# Side-chain changes in a minibinder against a uracil-DNA glycosylase-like protein

An isoleucine on a target helix offered a hydrophobic resting place among charged and polar neighbours, and both interface helices of the starting 64-residue minibinder leaned against it. The target was a uracil-DNA glycosylase-like domain-containing protein from Bacteroidota, possibly represented here by a single domain. Nothing was measured at the bench: all structures and effects on binding were computed predictions.

Target sequence: MRKIAFDPIVNKDCKVLILGTMPSEESLRKQERYGHKSNQFWRIIFTLFGEELPDSYKEKSDFLIKKNIAIWDVLESCEGKGSLDSSIKNEKPNNFKKFFKEYPQIEHIFFTSKKAEEFYKKYVGFDTKKKFITLPSPSSANARMTLDQKIEQWKILAEIVNSY

Starting binder: QEFPAENLEGMTSRELIELLYYLYDEANDSNLPPHMTRAIYAYISVVLRELERQRRERRRRRRQ

In silico complex, binder last:
Amino acid sequence: MRKIAFDPIVNKDCKVLILGTMPSEESLRKQERYGHKSNQFWRIIFTLFGEELPDSYKEKSDFLIKKNIAIWDVLESCEGKGSLDSSIKNEKPNNFKKFFKEYPQIEHIFFTSKKAEEFYKKYVGFDTKKKFITLPSPSSANARMTLDQKIEQWKILAEIVNSY
Amino acid sequence: QEFPAENLEGMTSRELIELLYYLYDEANDSNLPPHMTRAIYAYISVVLRELERQRRERRRRRRQ
């Protein structure tokens, strides 16, 4: 069965872009990015900025925009079973050339997984003047790091956002 | 690989951010032994603390 990713959450004020590989099946079912209960993405984001994690997805997504953070995924569509990045087949990337033409002010790109970076390098390439960091995955499957260690390593995102 | 240790306070915030981009790229190398990846992340934390210290100092000076 073919999976279709979400549209980006973005506006003309966004200075940074967070990219996952592809929404999980749970996220697609809920229509919420990082919607799997075991994913620590939202906990990390709100802790970085010293805010309490809200209950509603609208408040979570609105917070990113308030911080000038865009969010999207590398893949537009793919095939695969479950939530595993390793099961992804027949992938089609999003059109980043068109996206960055519309949002040229976005200068910093953060991948939330090594697989997102790998697909981006494969289909888009790093032949731009933008800056790229791959952050440790916010998934609980990343058992090499505790939540506090992930938050520590994600602080570069907050430092760059706070410098605006 | 040797990490520059002694001169972080002499680096500008821009230089510290450039160092961080380099270090995150190194930490992402899947061919590294896990202990090397951990060492790189430990050094990233040191650089981030200096970057935060410099930001706090600029804010303190601007509050006058």
């Amino acid at each position: 069965m073919r999976k279709i990713a979400f549209d980006p959450i973005v506006n003309k004020d966004c200075k940074v872009l967070i990219l996952g590989t592809m929404p999980s099946e749970e996220s697609l079912r809920k229509q919420e990015r990082y919607g799997h209960k075991s994913n620590q993405f939202w906990r990390i984001i709100f802790t970085l900025f010293g805010e309490e994690l809200p209950d509603s997805y609208k408040e979570k997504s609105d917070f990113l925009i308030k911080k000038n953070i865009a969010i999207w995924d590398v893949l537009e569509s793919c095939e695969g079973k479950g939530s595993l990045d390793s099961s992804i087949k027949n992938e089609k990337p999003n059109n980043f050339k068109k996206f960055f033409k519309e949002y040229p002010q976005i200068e910093h790109i953060f991948f939330t997984s090594k697989k997102a970076e790998e697909f981006y390098k494969k289909y888009v390439g790093f032949d731009t003047k933008k800056k790229f960091i791959t952050l440790p995955s916010p998934s609980s499957a990343n058992a090499r790091m505790t939540l506090d260690q992930k938050i520590e390593q994600w602080k570069i995102l907050a430092e760059i956002v706070n410098s605006y | 690989q040797e990490f520059p240790a002694e001169n972080l306070e002499g680096m500008t915030s821009r230089e510290l951010i450039e160092l961080l981009y380099y270090l995150y790229d190194e930490a992402n190398d899947s061919n590294l032994p896990p202990h090397m990846t951990r060492a790189i992340y430990a050094y990233i934390s040191v650089v981030l603390r200096e970057l935060e210290r410099q930001r706090r100092e600029r804010r303190r000076r601007r509050r006058q």

The binder's first helix presented L20, Y21, Y24 and N28, mainly to the target strand K131–T134 and to that isoleucine, I156. Its second helix laid Y41, S45, L48, L51, E52 and R55 along the target helix spanning E152 to E159. Throughout, residues numbered above 100 belong to the target and the rest to the binder. Each round started from the best design so far, called the baseline.

## Round 1: S30->Y/R55->E

With S30->Y/R55->E included, the binder was predicted to fall far short of the baseline. R55 had formed a salt bridge with target E159, and glutamate replaced that pairing with neighbouring negative charges. Loop position 30 only grazed target K114 as either serine or tyrosine. Charge repulsion was therefore the likelier cause, although the mutations were not tested separately.

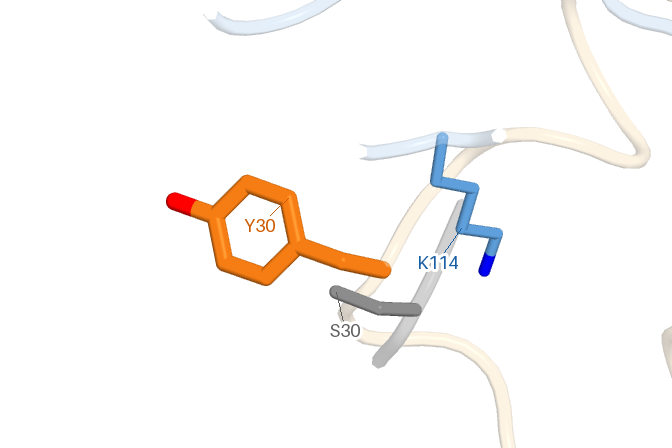
S30->Y beside target K114, with the old side chain in gray, the new one in orange and the target residue in blue. Each close-up shows one of several predicted models, with close polar atoms joined by dashes; the text goes by what most predictions agree on, which may be fewer bonds.

## Round 2: Y24->L/N28->I

The mutations Y24->L/N28->I sharply lowered predicted affinity. Y24 had rested on target I133 and I156 and hydrogen-bonded to the Q153 backbone, while N28 had hydrogen-bonded to target K114 and E117. The variant could not be placed reliably, so its contacts were unknown. Aliphatic side chains cannot form hydrogen bonds, which may have left the first helix poorly anchored.

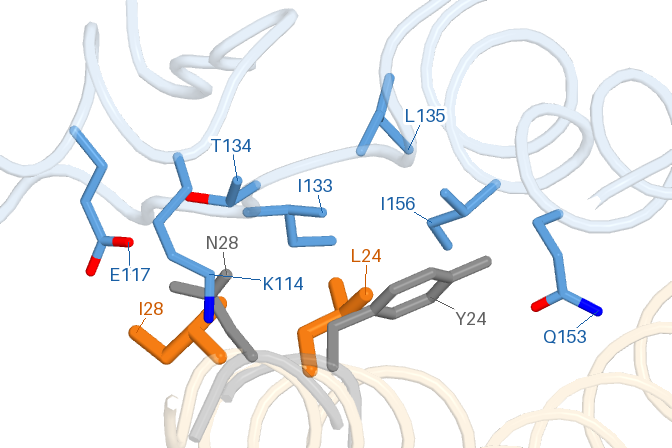
Y24->L/N28->I laid onto the earlier design's pose, with target K114, E117, I133, Q153 and I156.

## Round 3: Y24->H/R55->I

The modelled effect of Y24->H/R55->I was a large reduction in target engagement, and no dependable binding arrangement emerged. Histidine is shorter and more polar than tyrosine and may have suited target I133 and I156 less well. Isoleucine at position 55 had no charge with which to maintain the salt bridge to target E159. Either change could have contributed.

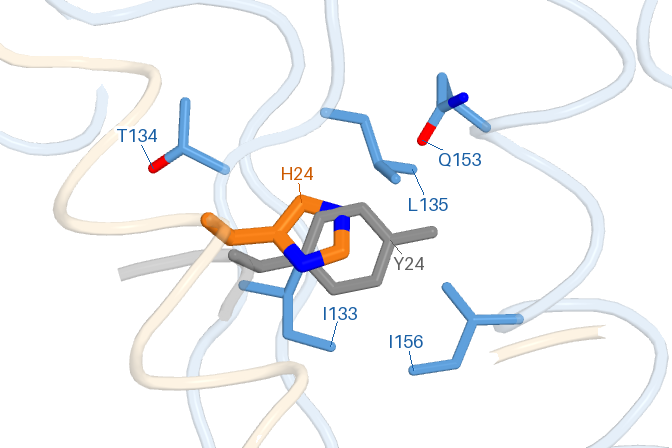
Y24->H with target I133, T134, L135, Q153 and I156.

## Round 4: Y41->P/L48->T

The binder bearing Y41->P/L48->T was predicted to engage the target far less tightly than the baseline. Y41 had lain against target P136, M145 and Q153, and L48 against K155 and I156. The variant's position on the target was uncertain. Proline may have distorted the second helix besides removing the ring, while threonine offered less hydrophobic surface than leucine.

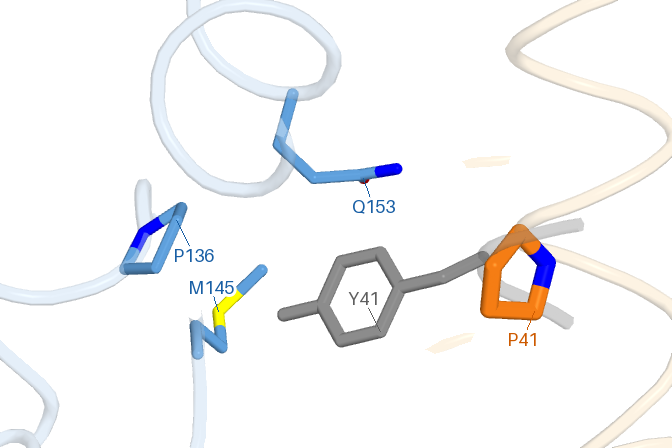
Y41->P with target P136, M145 and Q153.

## Round 5: Y21->I/Y41->F

For Y21->I/Y41->F, computed binding was essentially flat, and the baseline was retained. Y21 had hydrogen-bonded to target H108 and touched K131, F132, I133 and I160; isoleucine kept only K131 and I133. F41 still met target Q153 but lost P136, M145 and the backbone hydrogen bond.

Adjustments elsewhere may have compensated. Binder I17 reached target I160, N28 exchanged its hydrogen bond to E117 for one to the T134 backbone, and S45 switched its hydrogen bond from Q153 to E152.

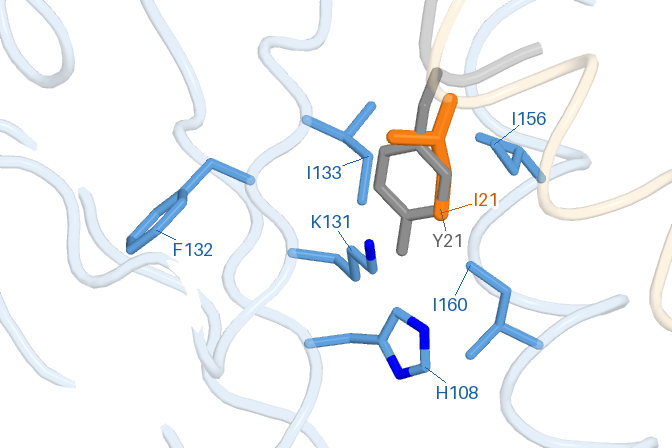
Y21->I with target H108, K131, F132, I133, I156 and I160.

## Round 6: S45->H/R55->H

Carrying S45->H/R55->H, the binder was expected to underperform the baseline by a wide margin. H45 hydrogen-bonded to target E152 where serine had bonded to Q153, and H55 touched target S163 in place of the E159 salt bridge. Binder Y41 also lost its contact with M145 and its backbone hydrogen bond to Q153, suggesting a loosened fit along the second helix.

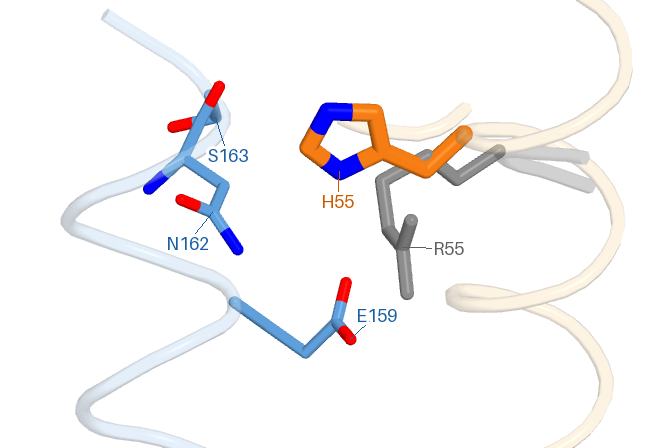
R55->H with target E159, N162 and S163.

## Round 7: Y21->F/Y41->S

Introducing Y21->F/Y41->S greatly lowered modelled affinity and left no trustworthy picture of the complex. F21 kept a ring but had no hydroxyl to offer target H108, and S41 lacked the ring that had covered P136, M145 and Q153. Both hydroxyls had been removed without evident cost in round 5, so the loss of bulk at position 41 was the stronger suspect.

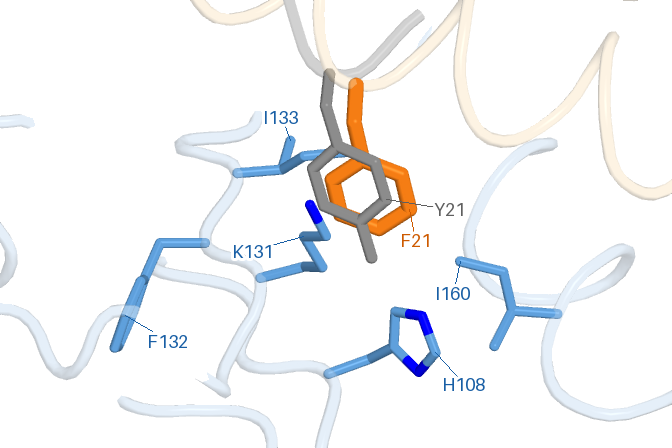
Y21->F with target H108, K131, F132, I133 and I160.

## Round 8: S45->Y/R49->N

Under S45->Y/R49->N, predicted engagement was much reduced relative to the baseline. S45 had fitted against target E152 and hydrogen-bonded to Q153, whereas R49 had scarcely reached E152. No reliable placement was found for the variant. Together with round 6, this suggested little room for a ring at position 45, though both rounds included another mutation.

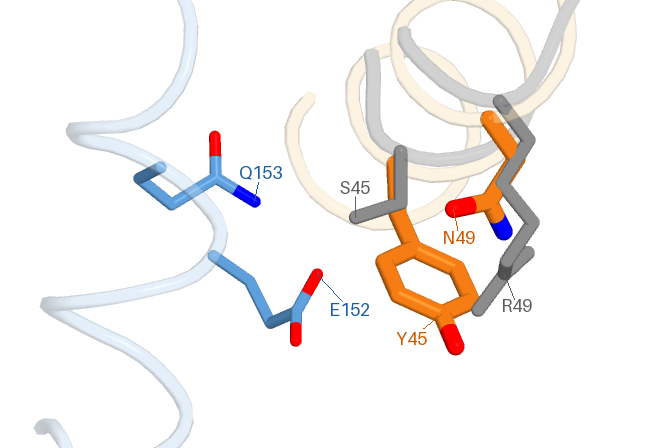
S45->Y/R49->N with target E152 and Q153.

## Round 9: Y21->H/D29->Q

The binder bearing Y21->H/D29->Q was modelled to hold the target about as tightly as the baseline, which stayed in place. H21 retained contact with target K131 and I133 but gave up H108, F132 and I160. Loop position 29 had no persistent partner before or after. As in round 5, the wider reach of Y21 appeared dispensable.

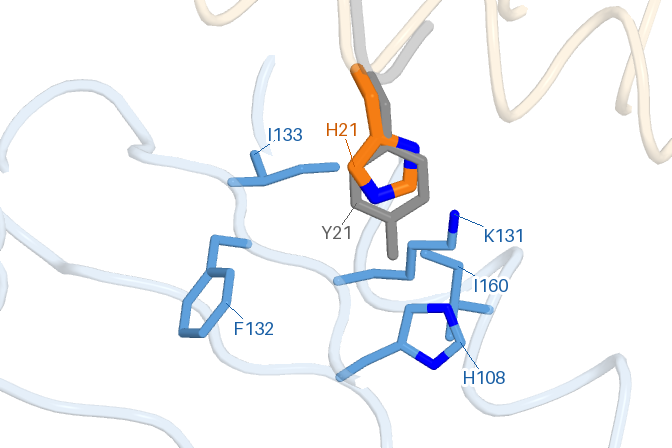
Y21->H with target H108, K131, F132, I133 and I160.

## Round 10: Y21->E/E52->A

For Y21->E/E52->A, predicted binding was down. E21 preserved a hydrogen bond to target H108 and contact with K131 and I133, but lost F132 and I160. A52 removed a negative charge near target E159, which would ordinarily be favourable. The cost of placing a carboxylate against hydrophobic I133 may have outweighed that relief.

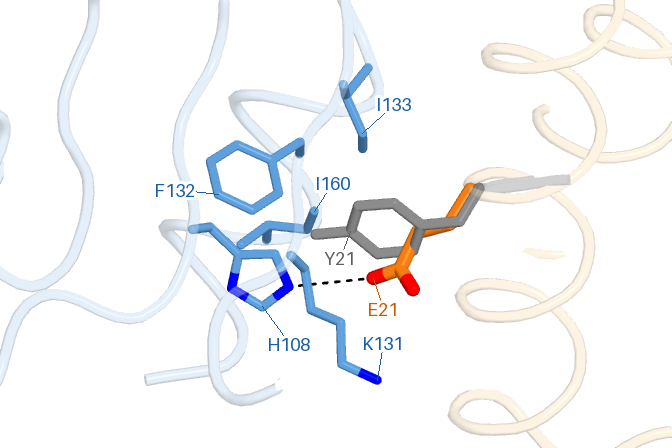
Y21->E with target H108, K131, F132, I133 and I160.

## Round 11: Y21->V/S30->D

With Y21->V/S30->D included, the binder was predicted to outbind the baseline, and both mutations were carried forward. V21 kept only the contacts with target K131 and I133, while binder I17 gained contact with I160. Position 30, previously just brushing target K114, now placed a negative charge near E118.

A compact hydrophobic residue plausibly suited the strand, but isoleucine had made the same contacts in round 5 without a gain, and the acidic neighbour of D30 looked unfavourable. The contacts did not fully explain the improvement.

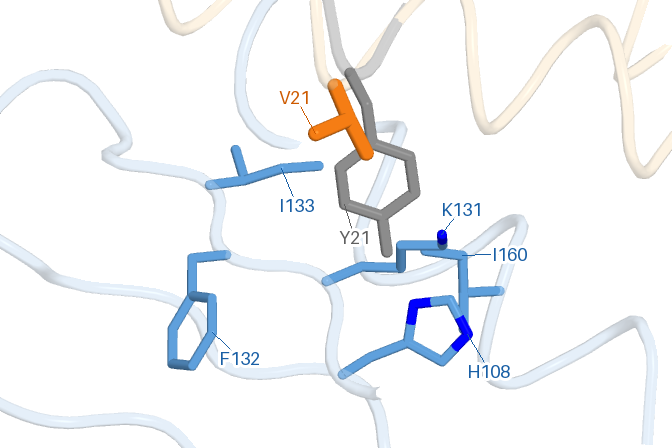
Y21->V with target H108, K131, F132, I133 and I160.

## Round 12: T37->R/V46->S

The pair T37->R/V46->S lowered computed affinity relative to the new baseline. Neither position made lasting contact with the target before or after mutation, yet binder S45 lost its hydrogen bond to target Q153. An indirect change in the stability or seating of the second helix was a possible explanation.

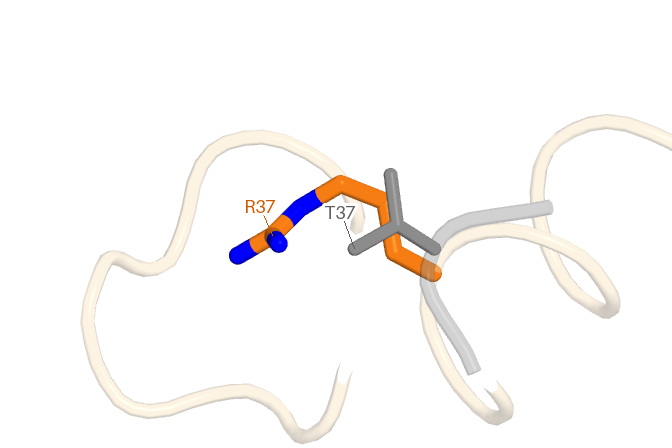
T37->R, with no target residue near enough to be drawn.

## Round 13: D30->E/L51->I

The predicted effect of D30->E/L51->I on engagement was a steep decline. E30 remained near the like charge of target E118, and I51 lay against target E159 as leucine had. These unchanged partners did not account for the result. The longer acid, or the lower helix propensity of β-branched isoleucine, may have mattered.

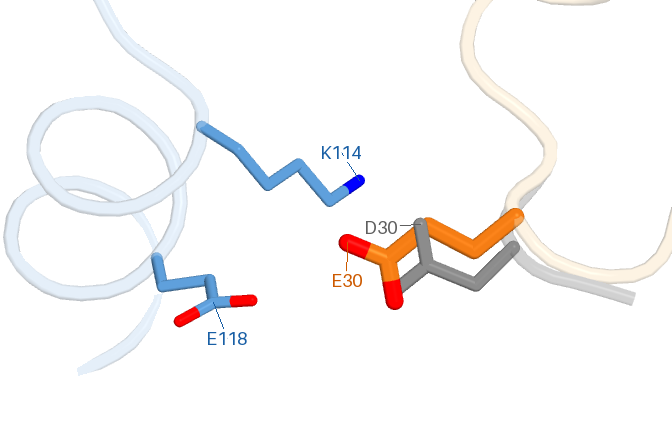
D30->E with target K114 and E118.

## Round 14: R55->Y/R59->K

The binder bearing R55->Y/R59->K was expected to bind much less tightly than the baseline. Y55 preserved the arginine's contact with target N162 but lost the E159 salt bridge. R59 had hydrogen-bonded to the N162 backbone, whereas the shorter lysine found no stable partner despite carrying the same charge. This end of the helix seemed to benefit from arginine's reach and hydrogen-bond donors.

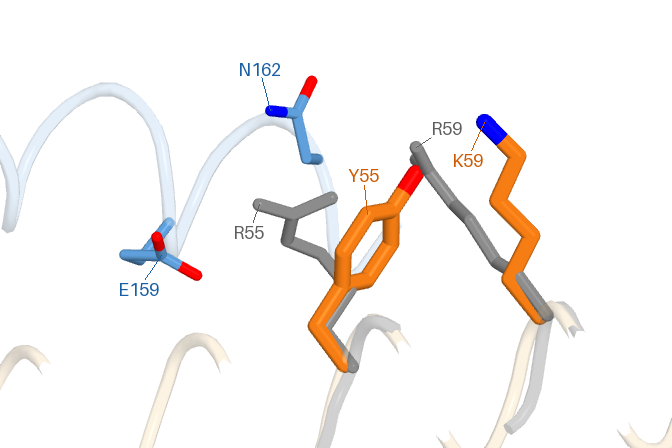
R55->Y/R59->K with target E159 and N162.

## Round 15: L20->D/V21->P

For L20->D/V21->P, modelled binding was down substantially, and the variant's orientation on the target was unresolved. L20 had covered target I156, and V21 had met K131 and I133. Aspartate brought charge to a hydrophobic contact, while proline removed a backbone hydrogen-bond donor within the first helix. Either could have disrupted this face.

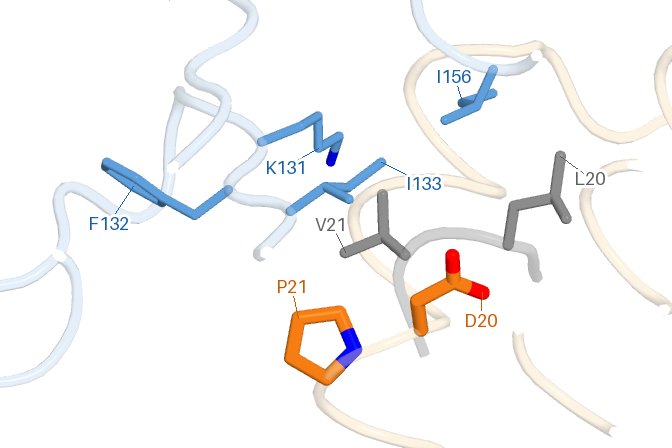
L20->D/V21->P laid onto the earlier design's pose, with target K131, F132, I133 and I156.

## Round 16: F3->L/Y24->F

With F3->L/Y24->F present, the binder was predicted to underperform the baseline. Position 3 made no sustained target contact in either form. F24 stayed against target I133 and I156 and also touched L135 and Q153, but the hydrogen bond to the Q153 backbone disappeared. The added packing apparently did not replace the tyrosine hydroxyl, although an indirect effect of L3 remained possible.

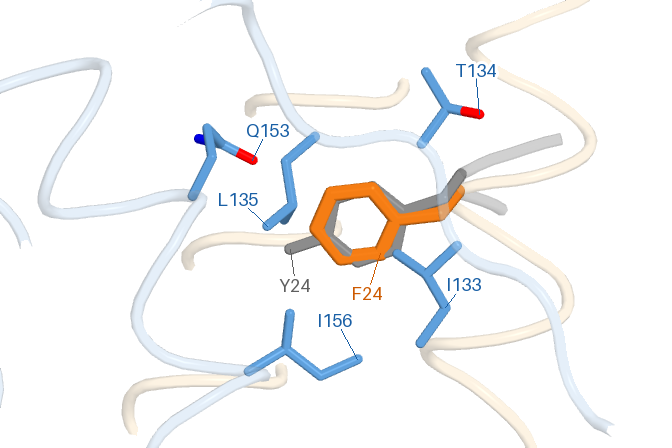
Y24->F with target I133, T134, L135, Q153 and I156.

## Round 17: D30->Y/R55->Q

Together, D30->Y/R55->Q lowered predicted affinity. Y30 removed the like-charge pairing with target E118 and leaned on K114. Neutral Q55, however, only skimmed target E159 and S163, forfeiting the salt bridge and the N162 contact. Those losses probably exceeded any benefit in the loop, consistent with the earlier variants that lacked R55.

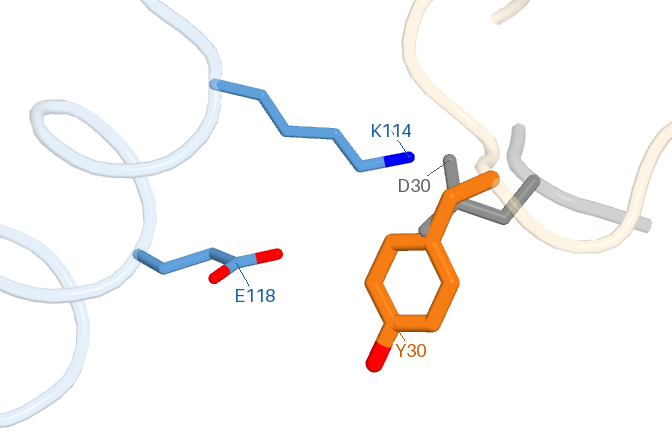
D30->Y with target K114 and E118.

## Round 18: E18->D/L20->I

The computed effect of E18->D/L20->I was greatly reduced engagement. D18 formed a salt bridge with target K131, which E18 had hardly reached, and I20 retained contact with target I156. Binder Y24 also gained a hydrogen bond to Q153. These seemingly favourable contacts left the decline unexplained, although isoleucine's branching may have fitted the helix or the interface less well.

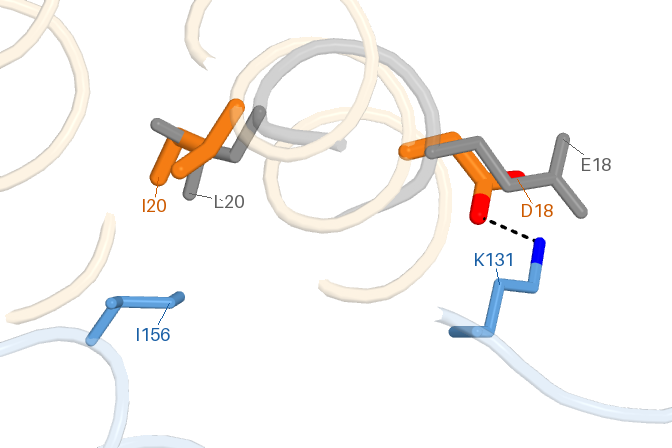
E18->D/L20->I with target K131 and I156.

## Round 19: L48->I/E52->A

The binder bearing L48->I/E52->A was predicted to engage the target more tightly than the baseline, and both mutations were kept. I48 retained target I156 while releasing K155, and A52 only brushed E159, where glutamate had presented a like charge. Packing of binder I17 on I160 and of S45 on E152 was lost.

Relief of repulsion was a plausible source of the gain. However, E52->A had also appeared in the poorer variant of round 10, and neither mutation was tested alone.

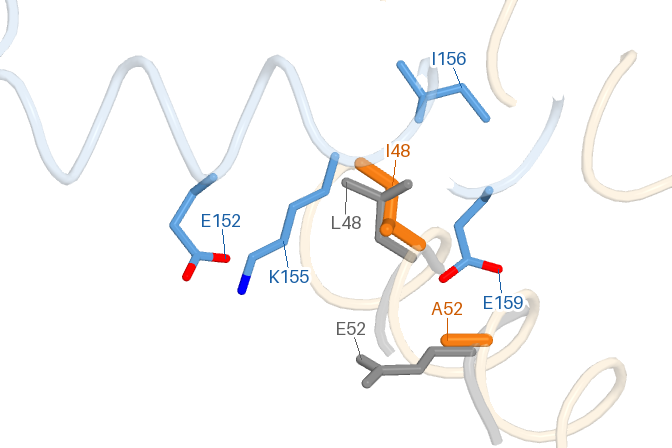
L48->I/E52->A with target E152, K155, I156 and E159.

## The final design

The best design overall came from round 19 and differed from the start by Y21->V/S30->D/L48->I/E52->A.

Final binder: QEFPAENLEGMTSRELIELLVYLYDEANDDNLPPHMTRAIYAYISVVIRELARQRRERRRRRRQ

Its interface was modelled with confidence, and its predicted binding exceeded that of the starting design. In this complex, D30 formed a salt bridge with target K114, offering a possible reason for aspartate's suitability that was not apparent in round 11. Binder E18 paired with target K131, while D25 lay near the like charge of target E117.

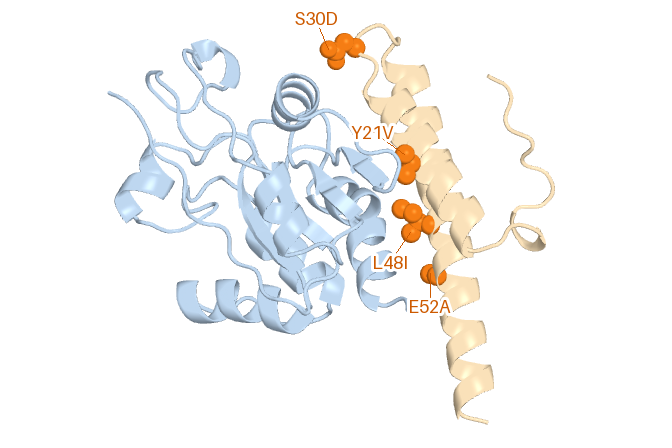
The final complex, with the target in pale blue, the binder in pale orange and side chains that differ from the start as orange spheres.

## What the predictions favoured

Because mutations came in pairs, preferences at individual positions were inferences. The predictions favoured a hydrophobic centre over target I133 and I156, supplied by leucine at binder position 20, a compact residue such as valine at 21, and isoleucine or leucine at 48. Tyrosine at 24 combined this packing with a hydrogen bond to the target Q153 backbone. An aromatic ring at 41 and a small hydrogen-bonding serine at 45 completed the fit around Q153.

At the edges, the predictions favoured complementary polar groups: arginine at 55 for target E159, arginine at 59 for the N162 backbone, aspartate at 30 near K114, and neutral alanine at 52 beside E159.

The changes to avoid, judging by the poorer variants, were replacing Y24 or R55, putting acids at 20 or 21, placing a ring at 45, and introducing proline into either helix. Even conservative exchanges, between leucine and isoleucine at 20 or 51 and between the two acids at 18 or 30, accompanied large predicted losses while keeping the same target partners.